Nanobody variants against a cubilin CUB domain

Target, a CUB domain of human cubilin: CGGTFYMAEGIFNSPGYPDIYPPNVECVWNIVSSPGNRLQLSFISFQLEDSQDCSRDFVEIREGNATGHLVGRYCGNSFPLNYSSIVGHTLWVRFISDGSGSGTGFQATFMKI

Starting nanobody, numbered sequentially along the chain: QVQLVESGGGLVRTGGSLRLSCAASGSTGKYYLMKWYRQAPGLQREWIATIFLSGRVYYASSVEGRFTGSRENEETVYLYLNNLEPEDTAVYYCEVDVALETGSYWGQGTQVTVSS

Folding the sequences together gives this model.
């Protein structure tokens, strides 16, 4: 799971989608465009095990890399809002599952805008 | 605001075909990502296809090979429904994600009914 995308558009999903995602995984996707381009990330589906402050199973979105500007951290059944990068041309997406929660995961799209 | 109008639904016999269309209009920016969903009575809305501005299309596995999406232009997409079965009976919805907007726009839907 995970990887780096250099294309102008695409679709990616949690491992096992649309079936129940596996426990104890960490996936990282890097969406990389050229300087001067902006990226939009949107979700087709999103269902993760809920937890307080999304402390167990979650999707985390940042501009740039793992230490970049936090866009949001999401869990449960609420779809993340569409996000358009402001300054950067790279989006960093991390999915984490722990040993106990489950759900169908997520499917997301990205595109250069 | 952006408005979406689906059309092309109707009553068709098993094995038949329909062409659905979705037309977007409004005063906002460009329309970038257009998606098709369907909802049968008592079921959750099911993603069917995503049509990128480039014309590239991704399909749900449940319809791949039978349904074909295409883009006419920035405002109009089609969904060709082939080899229809009664299980394809649903209201079909178009949804668009507009660049730089956090929300999405949805149409009112078009009914497809497949009879035995």
């Amino acid at each position: 799971c995970g990887g780096t995308f250099y294309m102008a558009e695409g679709i990616f999903n949690s491992p096992g989608y649309p079936d129940i995602y596996p426990p104890n995984v960490e996936c990282v996707w890097n969406i990389v465009s050229s300087p001067g381009n902006r990226l939009q990330l949107s979700f087709i589906s999103f269902q993760l095990e809920d937890s307080q402050d999304c402390s167990r199973d979650f999707v985390e979105i940042r501009e740039g890399n793992a230490t970049g500007h936090l866009v949001g951290r999401y869990c449960g059944n609420s779809f993340p809002l569409n996000y358009s990068s402001i300054v950067g041309h790279t989006l960093w997406v991390r999915f984490i599952s722990d040993g106990s929660g489950s759900g169908t995961g997520f499917q997301a799209t990205f595109m250069k805008i | 605001q952006v408005q979406l109008v689906e059309s092309g639904g109707g009553l068709v016999r098993t094995g038949g075909s329909l062409r659905l269309s979705c037309a977007a209009s409004g005063s906002t920016g460009k329309y970038y990502l257009m998606k098709w969903y369907r909802q049968a009575p008592g079921l959750q809305r099911e993603w069917i296809a995503t049509i990128f501005l480039s014309g590239r299309v991704y399909y749900a596995s449940s319809v791949e090979g039978r349904f074909t999406g295409s883009r006419e232009n920035e405002e109009t997409v089609y969904l060709y429904l082939n080899n229809l079965e009664p299980e394809d009976t649903a209201v079909y919805y178009c949804e668009v994600d507009v660049a730089l907007e956090t929300g999405s726009y949805w149409g009112q839907g078009t009914q497809v009914t497949v009879s035995s």

All structures and outcomes here are computed predictions, not laboratory measurements.

1. K35R+D97L changed the binder's Lys35 in CDR1, which lay against the target's Ile44, and Asp97 in CDR3, which hydrogen-bonded to the target's Ser42 and Asn82. The pair made for a better predicted binder and became the baseline. Arg35 kept the Ile44 contact and bonded to the target's Ser42 and Thr109, while Leu97 rested on Asn82. Arginine's longer reach may have taken over the polar role, sparing the cost of burying an aspartate.

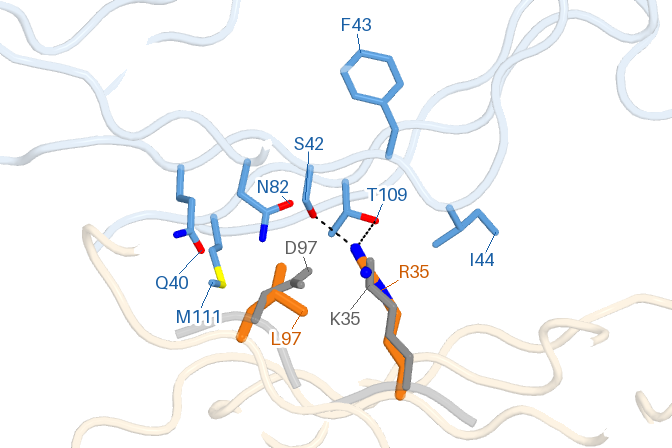
K35R+D97L near target Ser42, Ile44, Asn82 and Thr109, with old side chains gray, new ones orange and target residues blue. In every panel, a dashed line is a polar contact in that particular model; only those that persist from model to model count as bonds in the text.

2. R56G+L100G removed two binder side chains. Arg56 in CDR2 had grazed the target's Met7 and Glu9, and Leu100 in CDR3 had bonded through its backbone to the target's Ser84. The modelled complex was much less stable. Both glycines made only faint contact, and the Ser84 bond disappeared, perhaps because glycine left CDR3 too flexible.

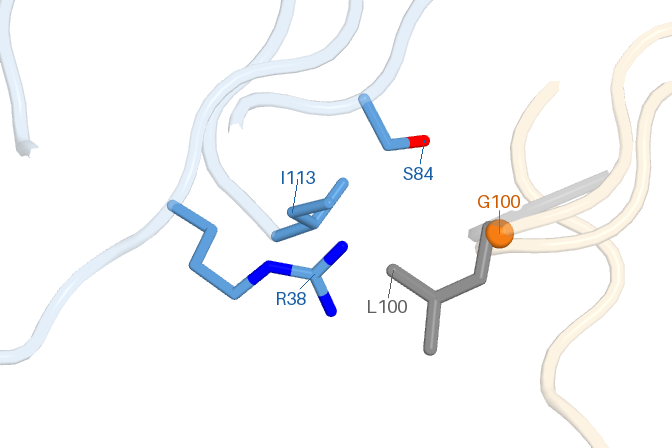
L100G beside target Arg38, Ser84 and Ile113.

3. F52N+Y58Q replaced two CDR2 aromatics: Phe52, which covered the target's Glu9, Gly10, Thr109 and Met111, and Tyr58, which leaned on the target's Ile11. The outcome for predicted engagement was a large loss. No reliable binding pose emerged. Small polar amides were probably poor substitutes for broad rings on this surface.

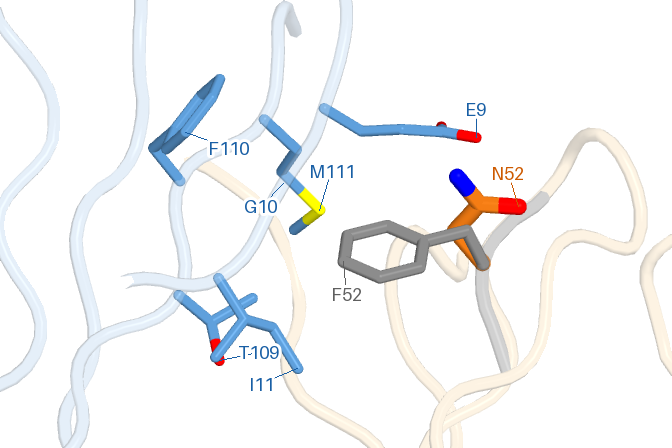
F52N laid onto the earlier design's pose, near target Glu9, Gly10, Thr109 and Met111.

4. L33V+Y58V shortened the binder's Leu33 in CDR1, which touched the target's Met111, and Tyr58, the partner of target Ile11. With these mutations, predicted binding declined. Both valines kept those contacts and the binder's Arg56 gained a bond to the target's Glu9 backbone, but Phe52 lost its hold on target Thr109 and Met111. Smaller neighbors may have supported that ring less well.

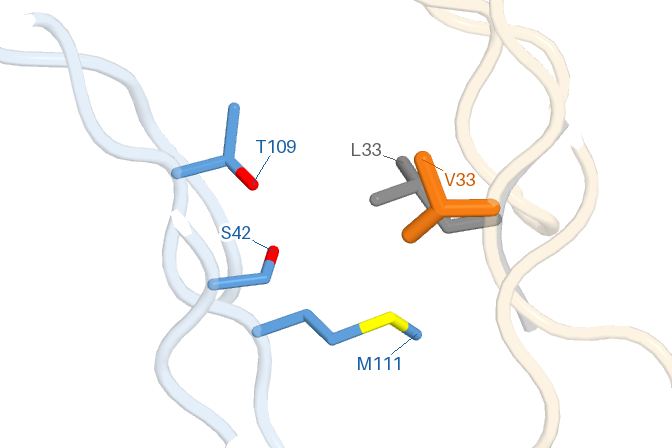
L33V beside target Ser42, Thr109 and Met111.

5. R35K+G103P reverted the binder's Arg35, which met the target's Ser42, Ile44 and Thr109, and replaced Gly103 in CDR3, whose backbone bonded to the target's Asn82. The variant lost heavily to the baseline on predicted affinity. Lys35 missed Thr109, Pro103 lost the Asn82 bond, and CDR3 also let go of target Ser84 and Ile113. Proline restricts the backbone and lacks an amide hydrogen, so it may have distorted the loop.

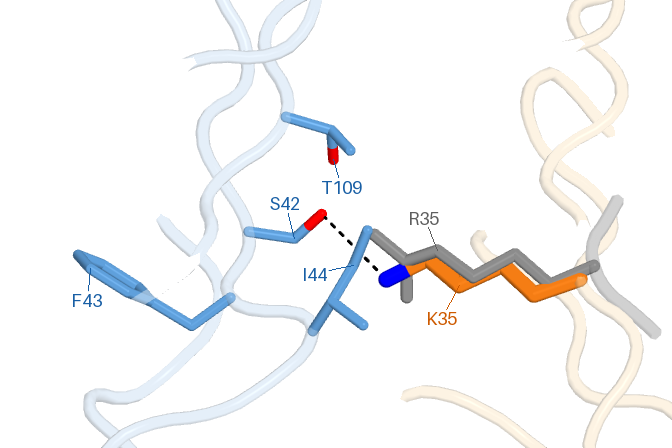
R35K among target Ser42, Phe43, Ile44 and Thr109.

6. S54M+Y58R altered CDR2, where Ser54 hydrogen-bonded to the target's Glu9 and Tyr58 lay on the target's Ile11. Predicted binding suffered badly, and the nanobody could not be placed with confidence. Methionine cannot replace a hydroxyl's hydrogen bond, and arginine would bring a charge to a nonpolar contact. Either could have contributed.

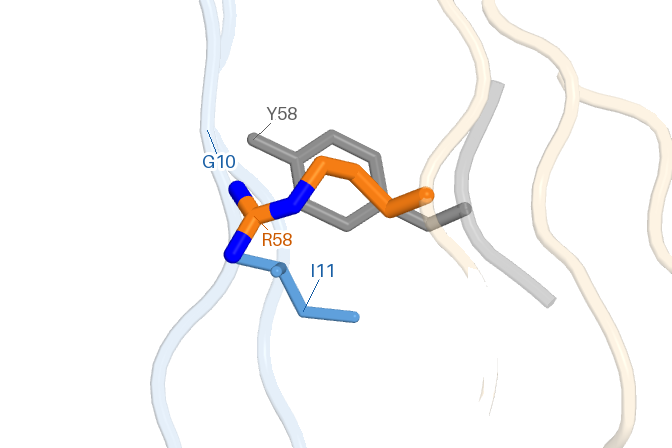
Y58R beside target Gly10 and Ile11.

7. V98F+T102Y put aromatics into CDR3. Val98 had only brushed the target's Gln40, while Thr102 sat against the target's Leu81 and made backbone bonds with Asn82. The mutations made for a far worse predicted binder, with no dependable pose. Bulky rings may have kept the loop from lying close to the target.

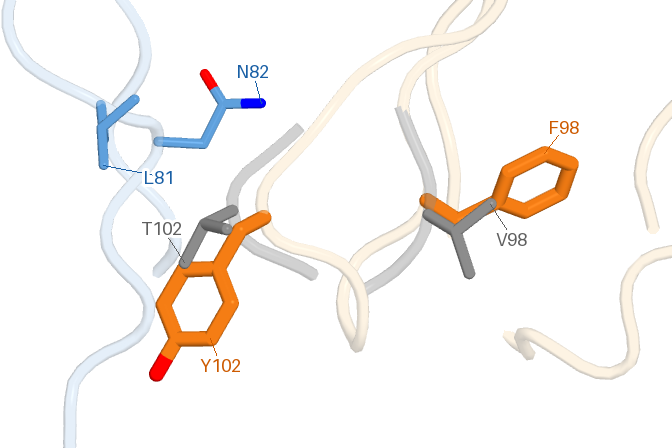
V98F+T102Y near target Leu81 and Asn82.

8. A99N+G103A enlarged two small CDR3 residues: Ala99, which touched the target's Ile113, and Gly103, bonded to the target's Asn82. The modelled complex was less stable. Both contacts faded, and the loop lost backbone bonds to target Gln40 and Ser84. New bonds from the binder's Arg35 to the target's Phe43 backbone and from Ser104 to Asn82 evidently did not compensate. Polar asparagine may have been a poor match for Ile113.

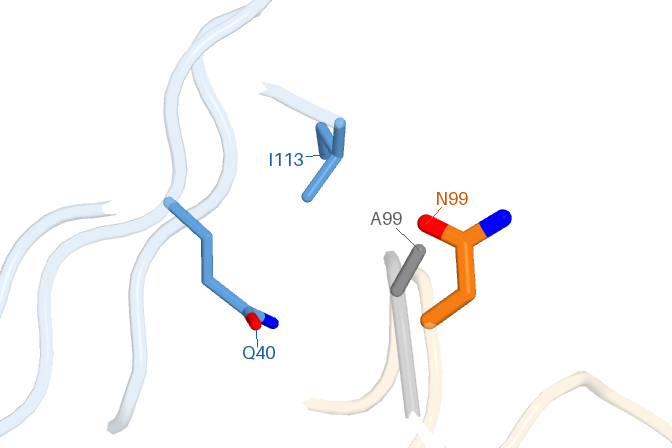
A99N beside target Gln40 and Ile113.

9. L97I+L100T introduced beta-branched residues at the binder's Leu97, which rested on the target's Asn82, and Leu100, whose backbone bonded to the target's Ser84. The result was a loss in predicted engagement. Ile97 still reached Asn82, but Thr100 had no lasting contact, and the backbone bonds to target Gln40 and Ser84 now came from the binder's Ala99. Branching near the main chain may have shifted the loop.

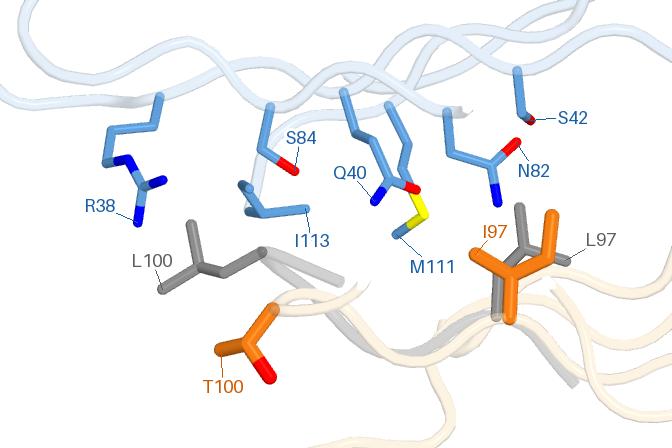
L97I+L100T near target Arg38, Gln40, Asn82, Ser84 and Ile113.

10. R35I+F52N replaced the binder's Arg35, which met target Ser42, Ile44 and Thr109, and Phe52, which spanned target Glu9, Gly10, Thr109 and Met111. Predicted binding declined sharply, and the pose was left uncertain. F52N had done the same with a different partner in variant 3, casting suspicion on the loss of the ring, although it was never tested alone.

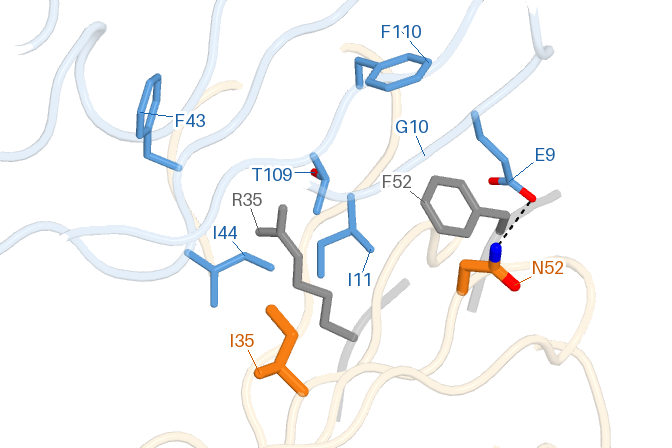
R35I+F52N near target Glu9, Gly10, Ile44 and Thr109.

11. L33F+S104P changed the binder's Leu33, which lay against the target's Met111, and Ser104 in CDR3, which skimmed the target's Asn82. The variant lost by a wide margin on predicted affinity. No convincing pose was found, so contacts offered no explanation. Crowding by phenylalanine and a proline kink were both plausible.

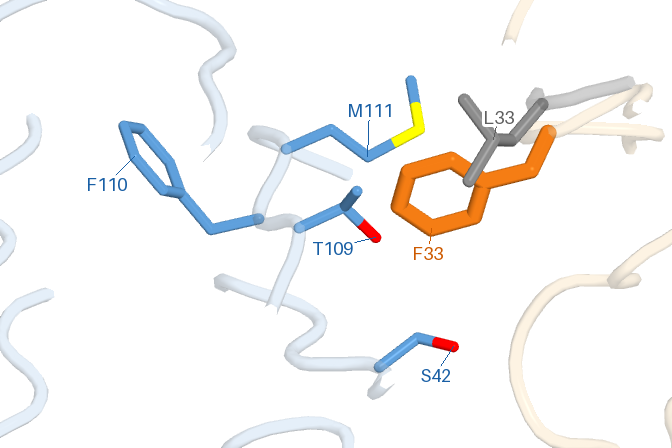
L33F beside target Ser42, Thr109, Phe110 and Met111.

12. Y58V+T102Q replaced the binder's Tyr58, on target Ile11, and Thr102, which held target Leu81 and Asn82. Predicted binding suffered greatly. Both new residues kept those contacts. Elsewhere, the binder's Glu101 lost a backbone bond to target Gln40, while Arg35 and Arg56 gained bonds to the target's backbone. These changes did not explain so large a drop.

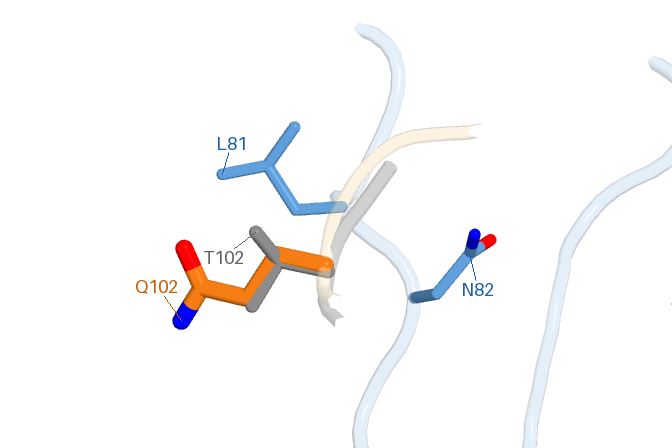
T102Q beside target Leu81 and Asn82.

13. S54G+Y58H revisited the binder's Ser54, bonded to target Glu9, and Tyr58, resting on target Ile11. The pair made for a worse predicted binder. His58 still met Ile11, but Gly54 had no stable contact, and the binder's Glu101 again lost its bond to target Gln40. The missing serine hydroxyl and the smaller, more polar ring were both likely costs.

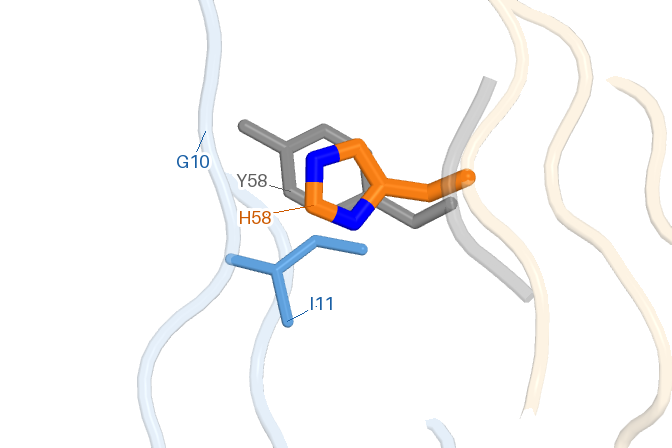
Y58H beside target Gly10 and Ile11.

14. Y32T+G103E changed Tyr32 in CDR1, which lay on the target's Met111 and Ile113, and Gly103 in CDR3, bonded to the target's Asn82. The modelled complex was much more stable, and this variant became the baseline. Thr32 kept both nonpolar contacts and also touched and hydrogen-bonded to the target's Gln40. Glu103 only grazed Asn82, which gained a bond from the binder's Ser104 and lost one from Thr102, and Glu101 released Gln40. Threonine's methyl and hydroxyl seemed well matched to this mixed surface, though neither mutation was isolated.

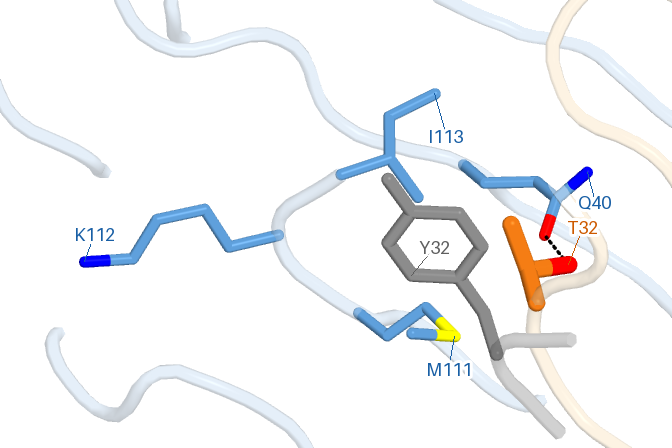
Y32T among target Gln40, Met111, Lys112 and Ile113.

15. R56G+L100F replaced the binder's Arg56, now in a salt bridge with target Glu9, and Leu100, whose backbone bonded to target Ser84. The outcome was an improvement in predicted engagement, and both mutations entered the baseline. Gly56 gave up the salt bridge, but Phe100 kept the backbone bond and spread across the target's Arg38, Ser84 and Ile113. The contrast with variant 2, which also carried R56G, suggested that a large side chain at 100 was useful, although the baselines differed.

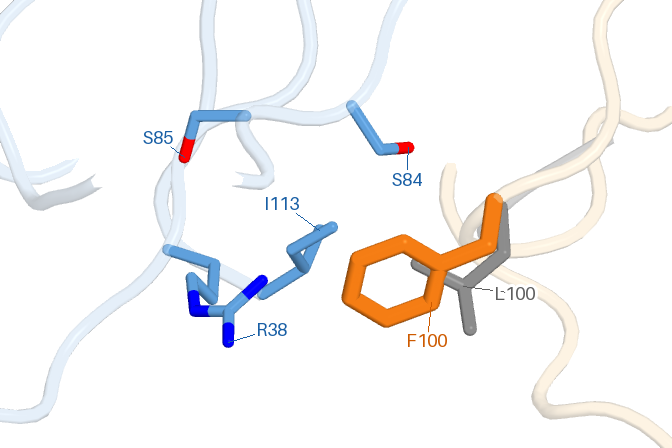
L100F among target Arg38, Ser84, Ser85 and Ile113.

16. L33V+L53I changed the binder's Leu33, which touched target Thr109 and Met111, and Leu53 in CDR2, which also met Met111. Predicted binding held about steady, and the baseline was kept. Both new residues stayed on Met111. Val33 lost Thr109, while the binder's framework Trp47 gained contact with target Ile11. Met111 apparently accepted several aliphatic shapes, which made Y58V the likelier liability in variant 4.

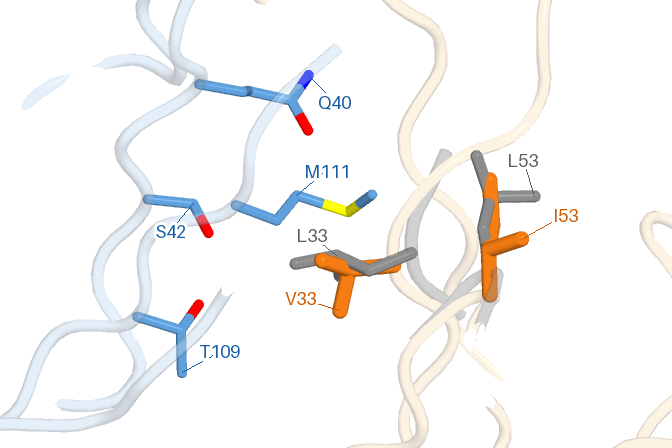
L33V+L53I near target Gln40, Ser42, Thr109 and Met111.

17. S54W+Y58F replaced the binder's Ser54, bonded to target Glu9, and removed the hydroxyl of Tyr58, beside target Ile11. The variant lost heavily on predicted affinity. Phe58 touched both Gly10 and Ile11 of the target, but Trp54 only brushed Glu9, Met111 and Lys112, and the binder's Leu33 slipped off target Thr109. Trading a hydrogen bond for poorly seated bulk seemed the more probable cause.

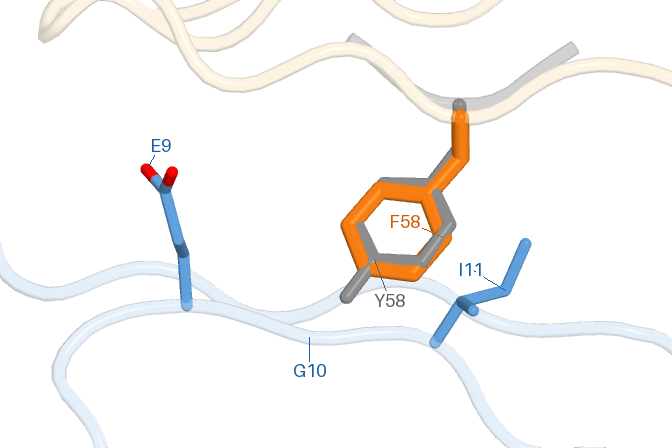
Y58F beside target Glu9, Gly10 and Ile11.

18. F52W+S104D changed the binder's Phe52, which covered target Glu9, Thr109 and Met111, and Ser104, now hydrogen-bonded to target Asn82. Predicted binding suffered severely. Trp52 added contacts with the target's Gly10 and Ile11 and a bond to the Phe110 backbone, whereas Asp104 lost the Asn82 bond. That loss, or strain from the larger ring, may have outweighed the extra contacts.

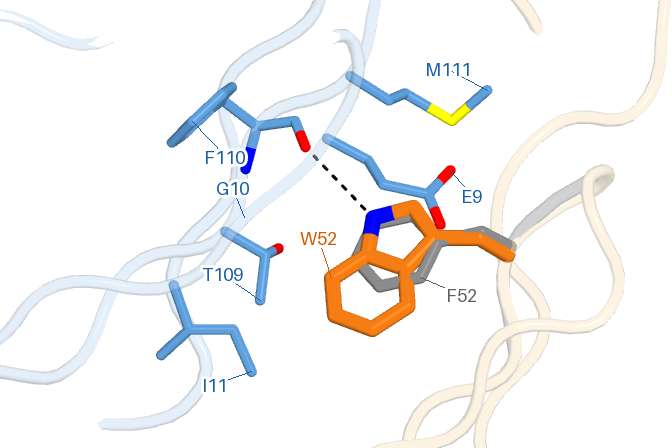
F52W among target Glu9, Gly10, Ile11, Thr109, Phe110 and Met111.

19. R35E+F100Y reversed the charge of the binder's Arg35, which met target Ser42, Ile44 and Thr109, and added a hydroxyl to Phe100, on target Arg38, Ser84 and Ile113. The pair made for an essentially unchanged predicted binder and was not adopted. Glu35 lost both hydrogen bonds, while Tyr100 kept the ring's contacts and reached target Ile86, and the binder's Trp47 gained target Ile11. Either gains offset losses, or Arg35 mattered less than its bonds suggested.

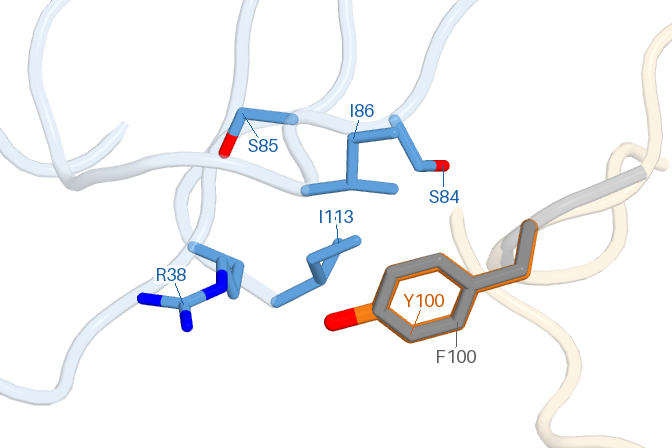
F100Y among target Arg38, Ser84, Ile86 and Ile113.

The best design was variant 15, carrying Y32T+K35R+R56G+D97L+L100F+G103E. It was predicted to bind far better than the starting nanobody, with a confidently modelled interface.

Final sequence: QVQLVESGGGLVRTGGSLRLSCAASGSTGKYTLMRWYRQAPGLQREWIATIFLSGGVYYASSVEGRFTGSRENEETVYLYLNNLEPEDTAVYYCEVLVAFETESYWGQGTQVTVSS

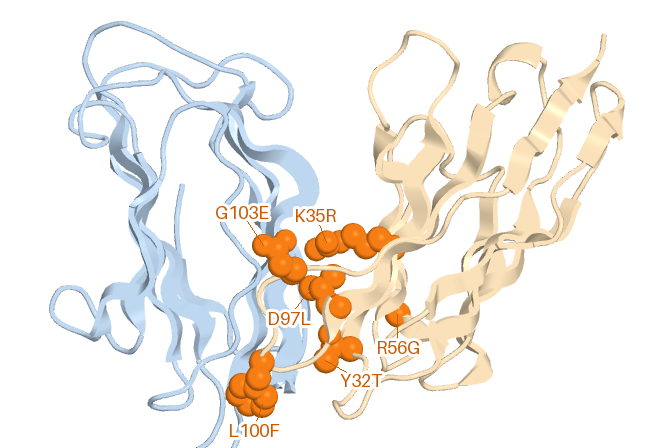
The final complex, with the target pale blue, the binder pale orange and side chains that differ from the start as orange spheres.

For this target, the predictions favored nonpolar cover of its strands, combined with hydrogen bonds from small side chains and the CDR3 backbone. Because mutations came in pairs, each preference is an inference. The target's Met111 was best served by threonine at binder position 32, which also reached Gln40 and Ile113, and by aliphatic residues at 33 and 53. In CDR2, the favored set was Phe52 over target Glu9, Thr109 and Met111, Ser54 bonded to Glu9, and Tyr58 on Ile11. Every variant that changed one of these three fared worse.

In CDR3, the predictions favored leucine at 97 and phenylalanine or tyrosine at 100, facing target Arg38, Ser84 and Ile113. The loop's backbone bonded to target Gln40, Asn82 and Ser84, with Thr102 against Leu81 and Ser104 also holding Asn82. Arg35 suited target Ser42, Ile44 and Thr109 but did not appear indispensable, nor did the salt bridge from position 56. The changes to avoid, on these predictions, were small polar residues at 52, bulk at 54, glycine or threonine at 100, aromatics at 98 and 102 together, and proline at 103 or 104.